# Substitutions in a minibinder against a RelE/ParE family toxin

The target was a RelE/ParE family toxin from a type II toxin-antitoxin system of Micrococcales.

Target sequence: MTEHKPVQLLDGSSVVLAIVRPSGACDTQEFLRSLNFRFLARYQRYLEYLRDGVLIKSPENFRRLSLPGSAAVVFEIKVDKYRLYIVRFRSAWYATHGRVKPKDNQVNQEIKKALEIFWEGIGDVS

Starting binder, 68 residues: DENLTEEQKKQVKIARSFPDSLYVKVLEFIVENAPDSIIDPKKPFSASKRYRIVYKYYLLYLEDQARQ

Co-folded model of the target and the binder:
Amino acid sequence: MTEHKPVQLLDGSSVVLAIVRPSGACDTQEFLRSLNFRFLARYQRYLEYLRDGVLIKSPENFRRLSLPGSAAVVFEIKVDKYRLYIVRFRSAWYATHGRVKPKDNQVNQEIKKALEIFWEGIGDVS
Amino acid sequence: DENLTEEQKKQVKIARSFPDSLYVKVLEFIVENAPDSIIDPKKPFSASKRYRIVYKYYLLYLEDQARQ
Repeated sequence: MTEHKPVQLLDGSSVVLAIVRPSGACDTQEFLRSLNFRFLARYQRYLEYLRDGVLIKSPENFRRLSLPGSAAVVFEIKVDKYRLYIVRFRSAWYATHGRVKPKDNQVNQEIKKALEIFWEGIGDVS
Repeated sequence: DENLTEEQKKQVKIARSFPDSLYVKVLEFIVENAPDSIIDPKKPFSASKRYRIVYKYYLLYLEDQARQ
């Protein structure tokens, strides 16, 4: 019986988390670990901004992707060709996965993927 | 990873334990001061290699701070 609750992306922060899949994989951590230092430095700074309530320049580096009426709202953090998907839910941010920017016709599929990862991870915490 | 000396393993452990505020400053220092082969390599570094680089530049960052 394995528990895979969200993990802290920043030490001591209950506000900025990453989803762990039922398999135990954390796609966000794998994504961040794959980045060259040029991009990793920017993502690290943006995650700290989210922790501290500092605004990230929108739409250049931060954009809402899903309708605001849902309980979980999908955003993307944009750095160069990369996108990190993160879900705002209640009082916290839950990063789900990152990748190279999708083609325009794939954006809805990516939003759906982020929500699937989010709900599977939150639902698995019991 | 398997080929790391005990000192290299210690360096990785130290770098992995940095507070986030220090970690981001070292990352920014790397971007400003390291050669392109470090900042933007053609192939990704392993996790251990990344942290050994972080540790190296942490020491250089400390030297830089001491001179100010």

The site was a largely helical surface where target F37, L40 and A41 lay among the polar R33, N36, R38, Q44 and R45. The binder met it mainly with helix 2, helix 3 and the loop between them. All structures were computed, and every binding outcome was a prediction drawn from a modeled interface, with nothing measured.

Mutant 1. The predicted affinity of V54K, set against the starting design, came out far behind. Binder V54, in helix 3, had rested against target F37, and the mutant gave no reliable pose. A charge was probably poorly tolerated beside that ring.

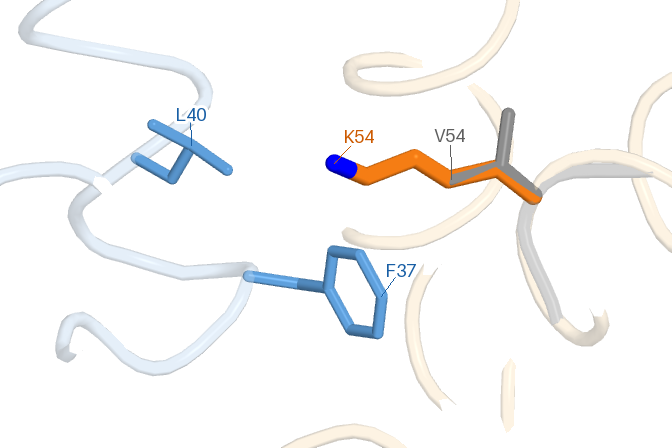
V54K laid onto the earlier pose, with the old side chain gray, the new one orange and target F37 and L40 blue. Each close-up shows one of several predicted models, with close polar atoms joined by dashes; some don't hold up in repeat predictions, and the text doesn't count them.

Mutant 2. With I39E, predicted binding suffered badly. Binder I39, in the loop, had made a backbone hydrogen bond with target F37 and packed against R38. Glutamate might have paired with that arginine, but no credible complex emerged, suggesting that nonpolar packing mattered more.

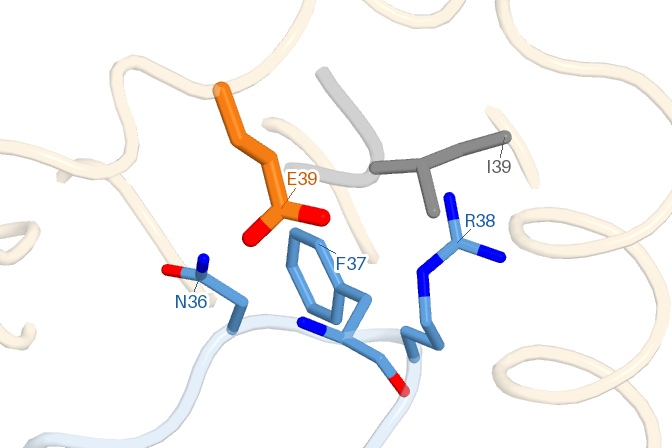
I39E laid onto the earlier pose beside target N36, F37 and R38.

Mutant 3. The D20P+I39Q mutant's modeled engagement with the target faded sharply. Binder D20, in helix 2, had touched target L10 and hydrogen-bonded to Q44 and the D11 backbone. Proline lacks that carboxylate, and glutamine put a polar group where binder I39 had met target R38. The pose was uncertain, and neither substitution could be blamed alone.

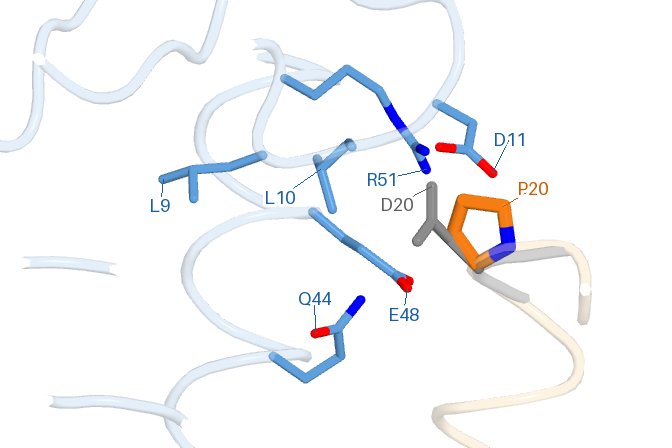
D20P laid onto the earlier pose near target L10, D11 and Q44.

Mutant 4. For V24K, predicted binding went down steeply. Binder V24, in helix 2, had sat against target Q44, R45 and E48. The mutant could not be placed reliably; repulsion from target R45 may have outweighed any attraction to E48.

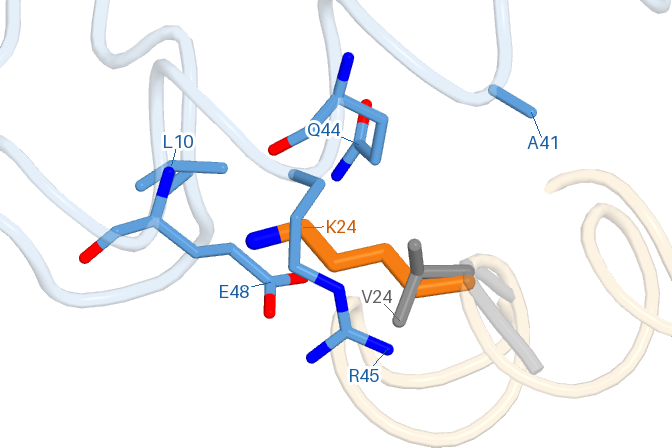
V24K laid onto the earlier pose near target Q44, R45 and E48.

Mutant 5. The computed affinity of V24Q came out about even with the working design, which remained the starting sequence. Glutamine kept the packing on target Q44 but lost that on R45 and E48. The position apparently accepted a longer, neutral polar side chain, pointing to charge as lysine's problem.

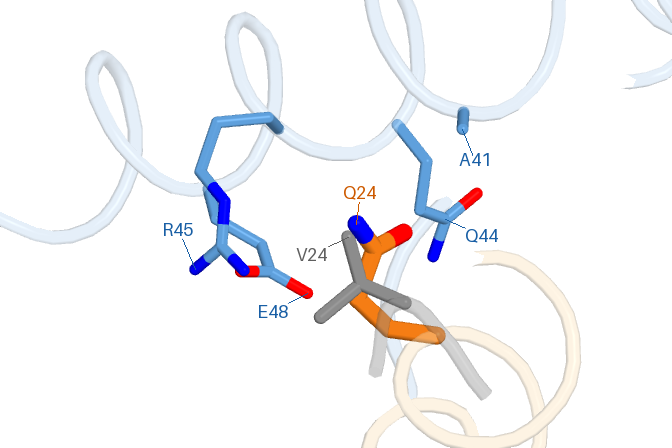
V24Q with target A41, Q44, R45 and E48.

Mutant 6. In the case of V54F, modeled binding suffered heavily. No dependable pose replaced the one in which binder V54 touched target F37. Since both lysine and phenylalanine fared poorly, the space probably suited only a compact side chain.

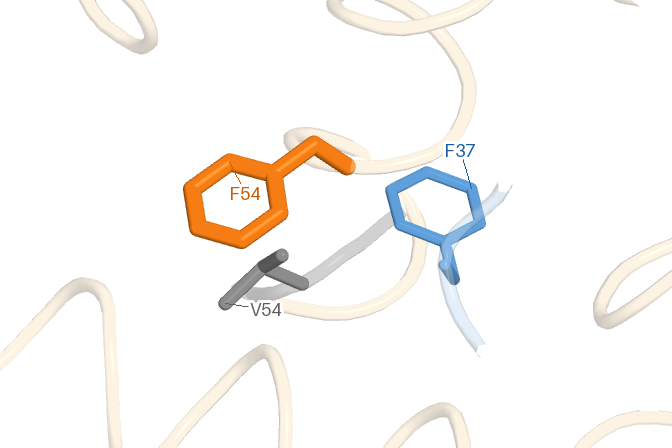
V54F beside target F37.

Mutant 7. Engagement of L27F+I30V was predicted to fade markedly. In helix 2, binder L27 had contacted target F37, L40, A41 and Q44, while binder I30 had leaned on target F37. Phenylalanine may have crowded the interface, or valine left a gap, but no trustworthy pose was available to separate these effects.

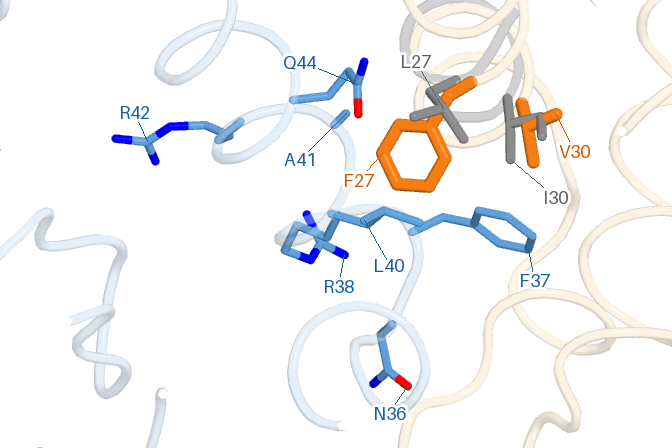
L27F+I30V laid onto the earlier pose near target F37, L40, A41 and Q44.

Mutant 8. Note on L27F+I38L: predicted binding went far down. Binder I38, in the loop, had also lain against target F37, and the mutant's placement was unresolved. The shared L27F made excess bulk a plausible cause in both double mutants, though it was never tested alone.

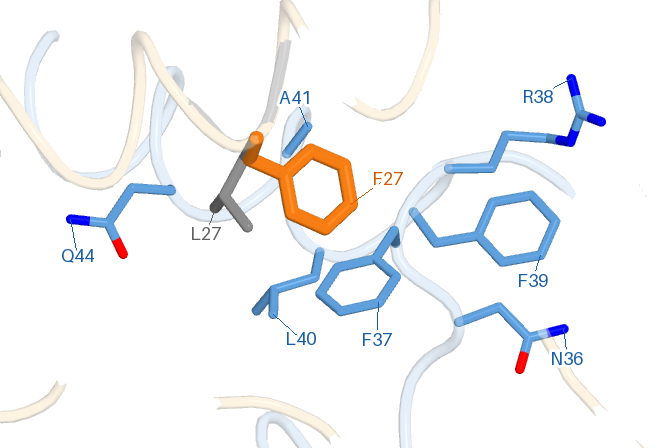
L27F laid onto the earlier pose near target F37, L40, A41 and Q44.

Mutant 9. The expected affinity of Y23N came out behind that of the working design. Binder Y23, in helix 2, had packed against target Q44. Asparagine was perhaps too short to replace the ring, although the modeled complex was too uncertain to show this.

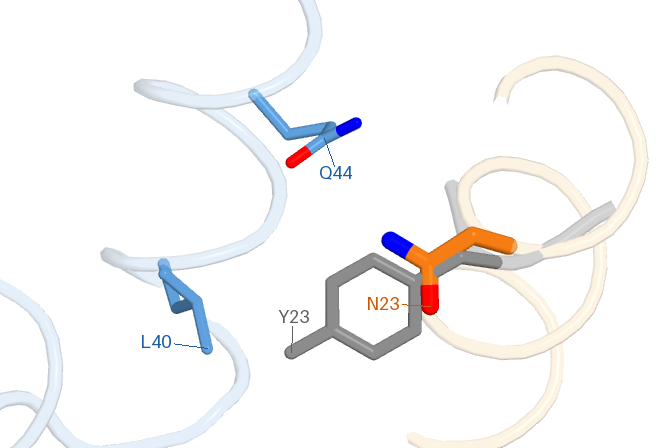
Y23N with target L40 and Q44.

Mutant 10. With E28R, computed binding suffered. Binder E28, in helix 2, had formed a salt bridge with target R45. No convincing pose was found; reversing the charge presumably turned attraction into repulsion.

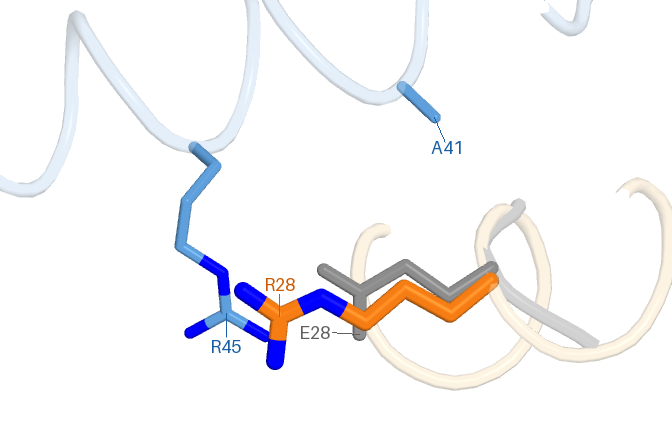
E28R laid onto the earlier pose near target A41 and R45.

Mutant 11. The L27V mutant's predicted engagement intensified greatly. Valine kept contact with target F37 and L40, gave up A41 and Q44, and the pose shifted. The backbones of binder R16 and F18 gained hydrogen bonds to target R33. Binder D20 left target L10 and the like-charged D11 and hydrogen-bonded to Q29. The smaller side chain seemingly let helix 2 settle more favorably, consistent with the poor showing of both L27F mutants. This became the working design.

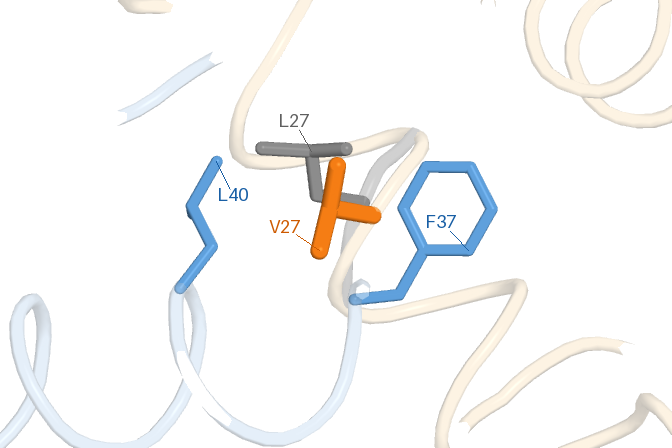
L27V with target F37 and L40, the old binder laid onto the new pose.

Mutant 12. For I39L+F45M, predicted binding went up. Binder L39 still packed against target R38, but its backbone hydrogen-bonded to target N36 instead of F37 and R38. Binder M45, also in the loop, only grazed target F37, as phenylalanine had. Binder P41 gained contact with target F39, while binder D40 lost its hydrogen bond to target N36 and its salt bridge with R38. The rearranged loop may have fitted better, but neither substitution was isolated. Both were carried forward.

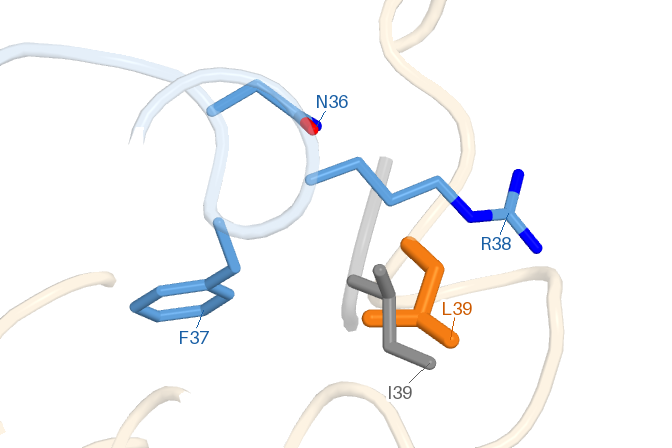
I39L with target N36, F37 and R38.

Mutant 13. The modeled affinity of D20W, set against the working design, came out ahead. Binder D20 had held a hydrogen bond to target Q29 and a salt bridge with R33. Tryptophan instead lay against target L9, Q29, L32, R33 and L40 and hydrogen-bonded to the L9 backbone. Binder Y23 and R50 also gained hydrogen bonds to the target R33 backbone. Covering this leucine-rich patch probably outweighed the lost charge pair, and D20W was kept.

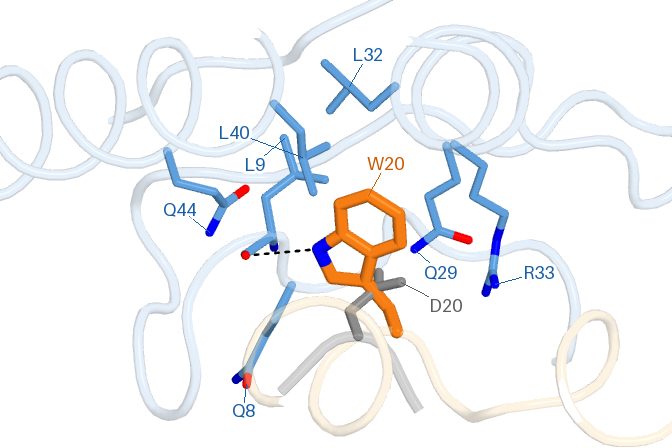
D20W among target L9, Q29, L32, R33 and L40.

Mutant 14. With A15Q, predicted binding suffered. At this position in binder helix 1, alanine and glutamine alike scarcely reached target R33, so direct contacts did not explain the result. Elsewhere, binder R16 gained a salt bridge with target E30, but binder F18 and Y23 lost their hydrogen bonds to target R33, and binder W20 lost contact with target L40. Alanine stayed.

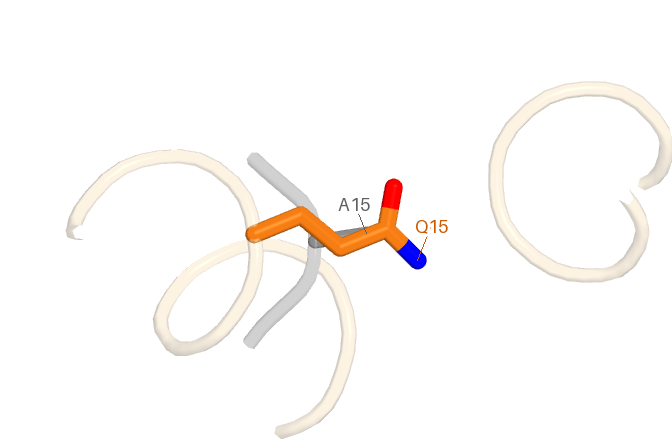
A15Q, with no target residue close enough to be drawn.

Mutant 15. The P41G mutant's computed engagement faded. Binder P41, in the loop, had nestled against target N36 and F39, whereas glycine offered only a backbone hydrogen bond to N36. The backbones of binder K43 and M45 also bonded to that asparagine, but binder L39 lost its hold on target N36 and F37. Proline's packing and rigidity were probably worth more than the new bonds, and it was retained.

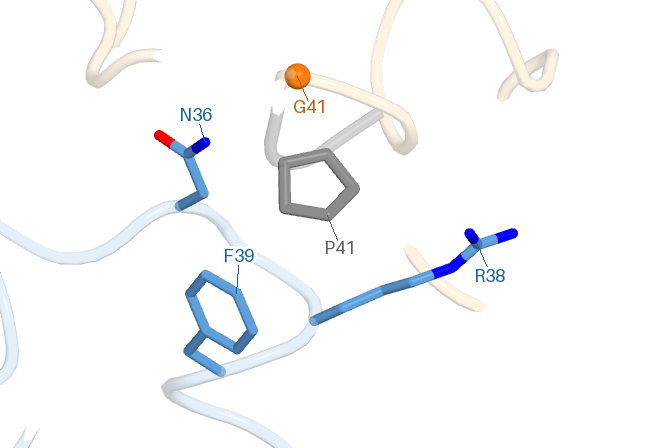
P41G with target N36, R38 and F39.

Mutant 16. Note on W20E: predicted binding went down. Glutamate recovered aspartate's hydrogen bond to target Q29 and salt bridge with R33, but forfeited tryptophan's broad packing and its bond to the target L9 backbone. Both acids thus ranked below tryptophan, suggesting that this patch rewarded a large ring over charge pairing.

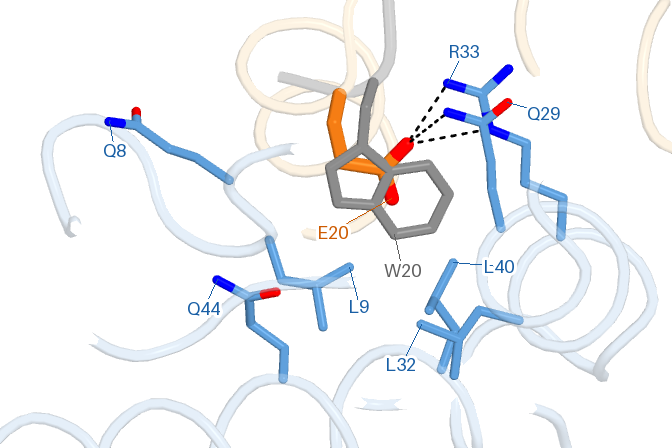
W20E among target L9, Q29, L32, R33 and L40.

The best design overall was D20W+L27V+I39L+F45M, with a confidently modeled interface and far better predicted binding than the start.

Final sequence: DENLTEEQKKQVKIARSFPWSLYVKVVEFIVENAPDSILDPKKPMSASKRYRIVYKYYLLYLEDQARQ

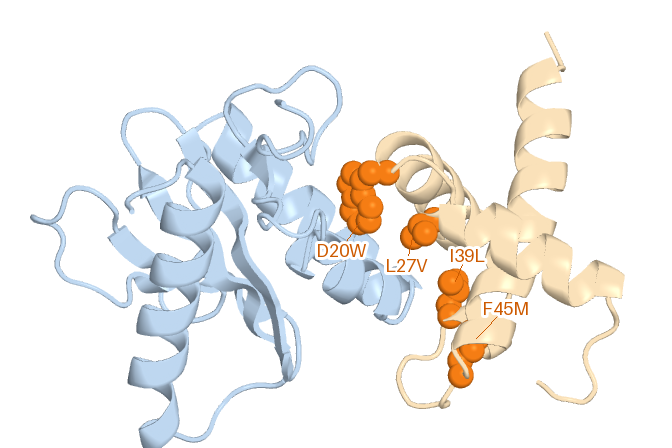
The final complex, with the target pale blue, the binder pale orange and side chains that differ from the start as orange spheres.

The predictions favored a binder that surrounded target F37 with aliphatic side chains, here V27, I30, V31, I38, L39, I53 and V54, with compact valines preferred at 27 and 54. They also favored tryptophan at binder position 20, over target L9, L32 and L40, and tyrosine at 23, which joined binder F18 and R50 in hydrogen-bonding to target R33. In the binder loop, they preferred a nonpolar residue at 39 against target R38, and proline at 41 against target N36 and F39. Binder position 24 tolerated valine or glutamine in the starting pose, where the predictions disfavored positive charge at 24 or 28, asparagine at 23, glutamate at 39, charge or bulk at 54 and probably bulk at 27. In the shifted pose, they argued against glutamine at 15, an acid at 20 and glycine at 41.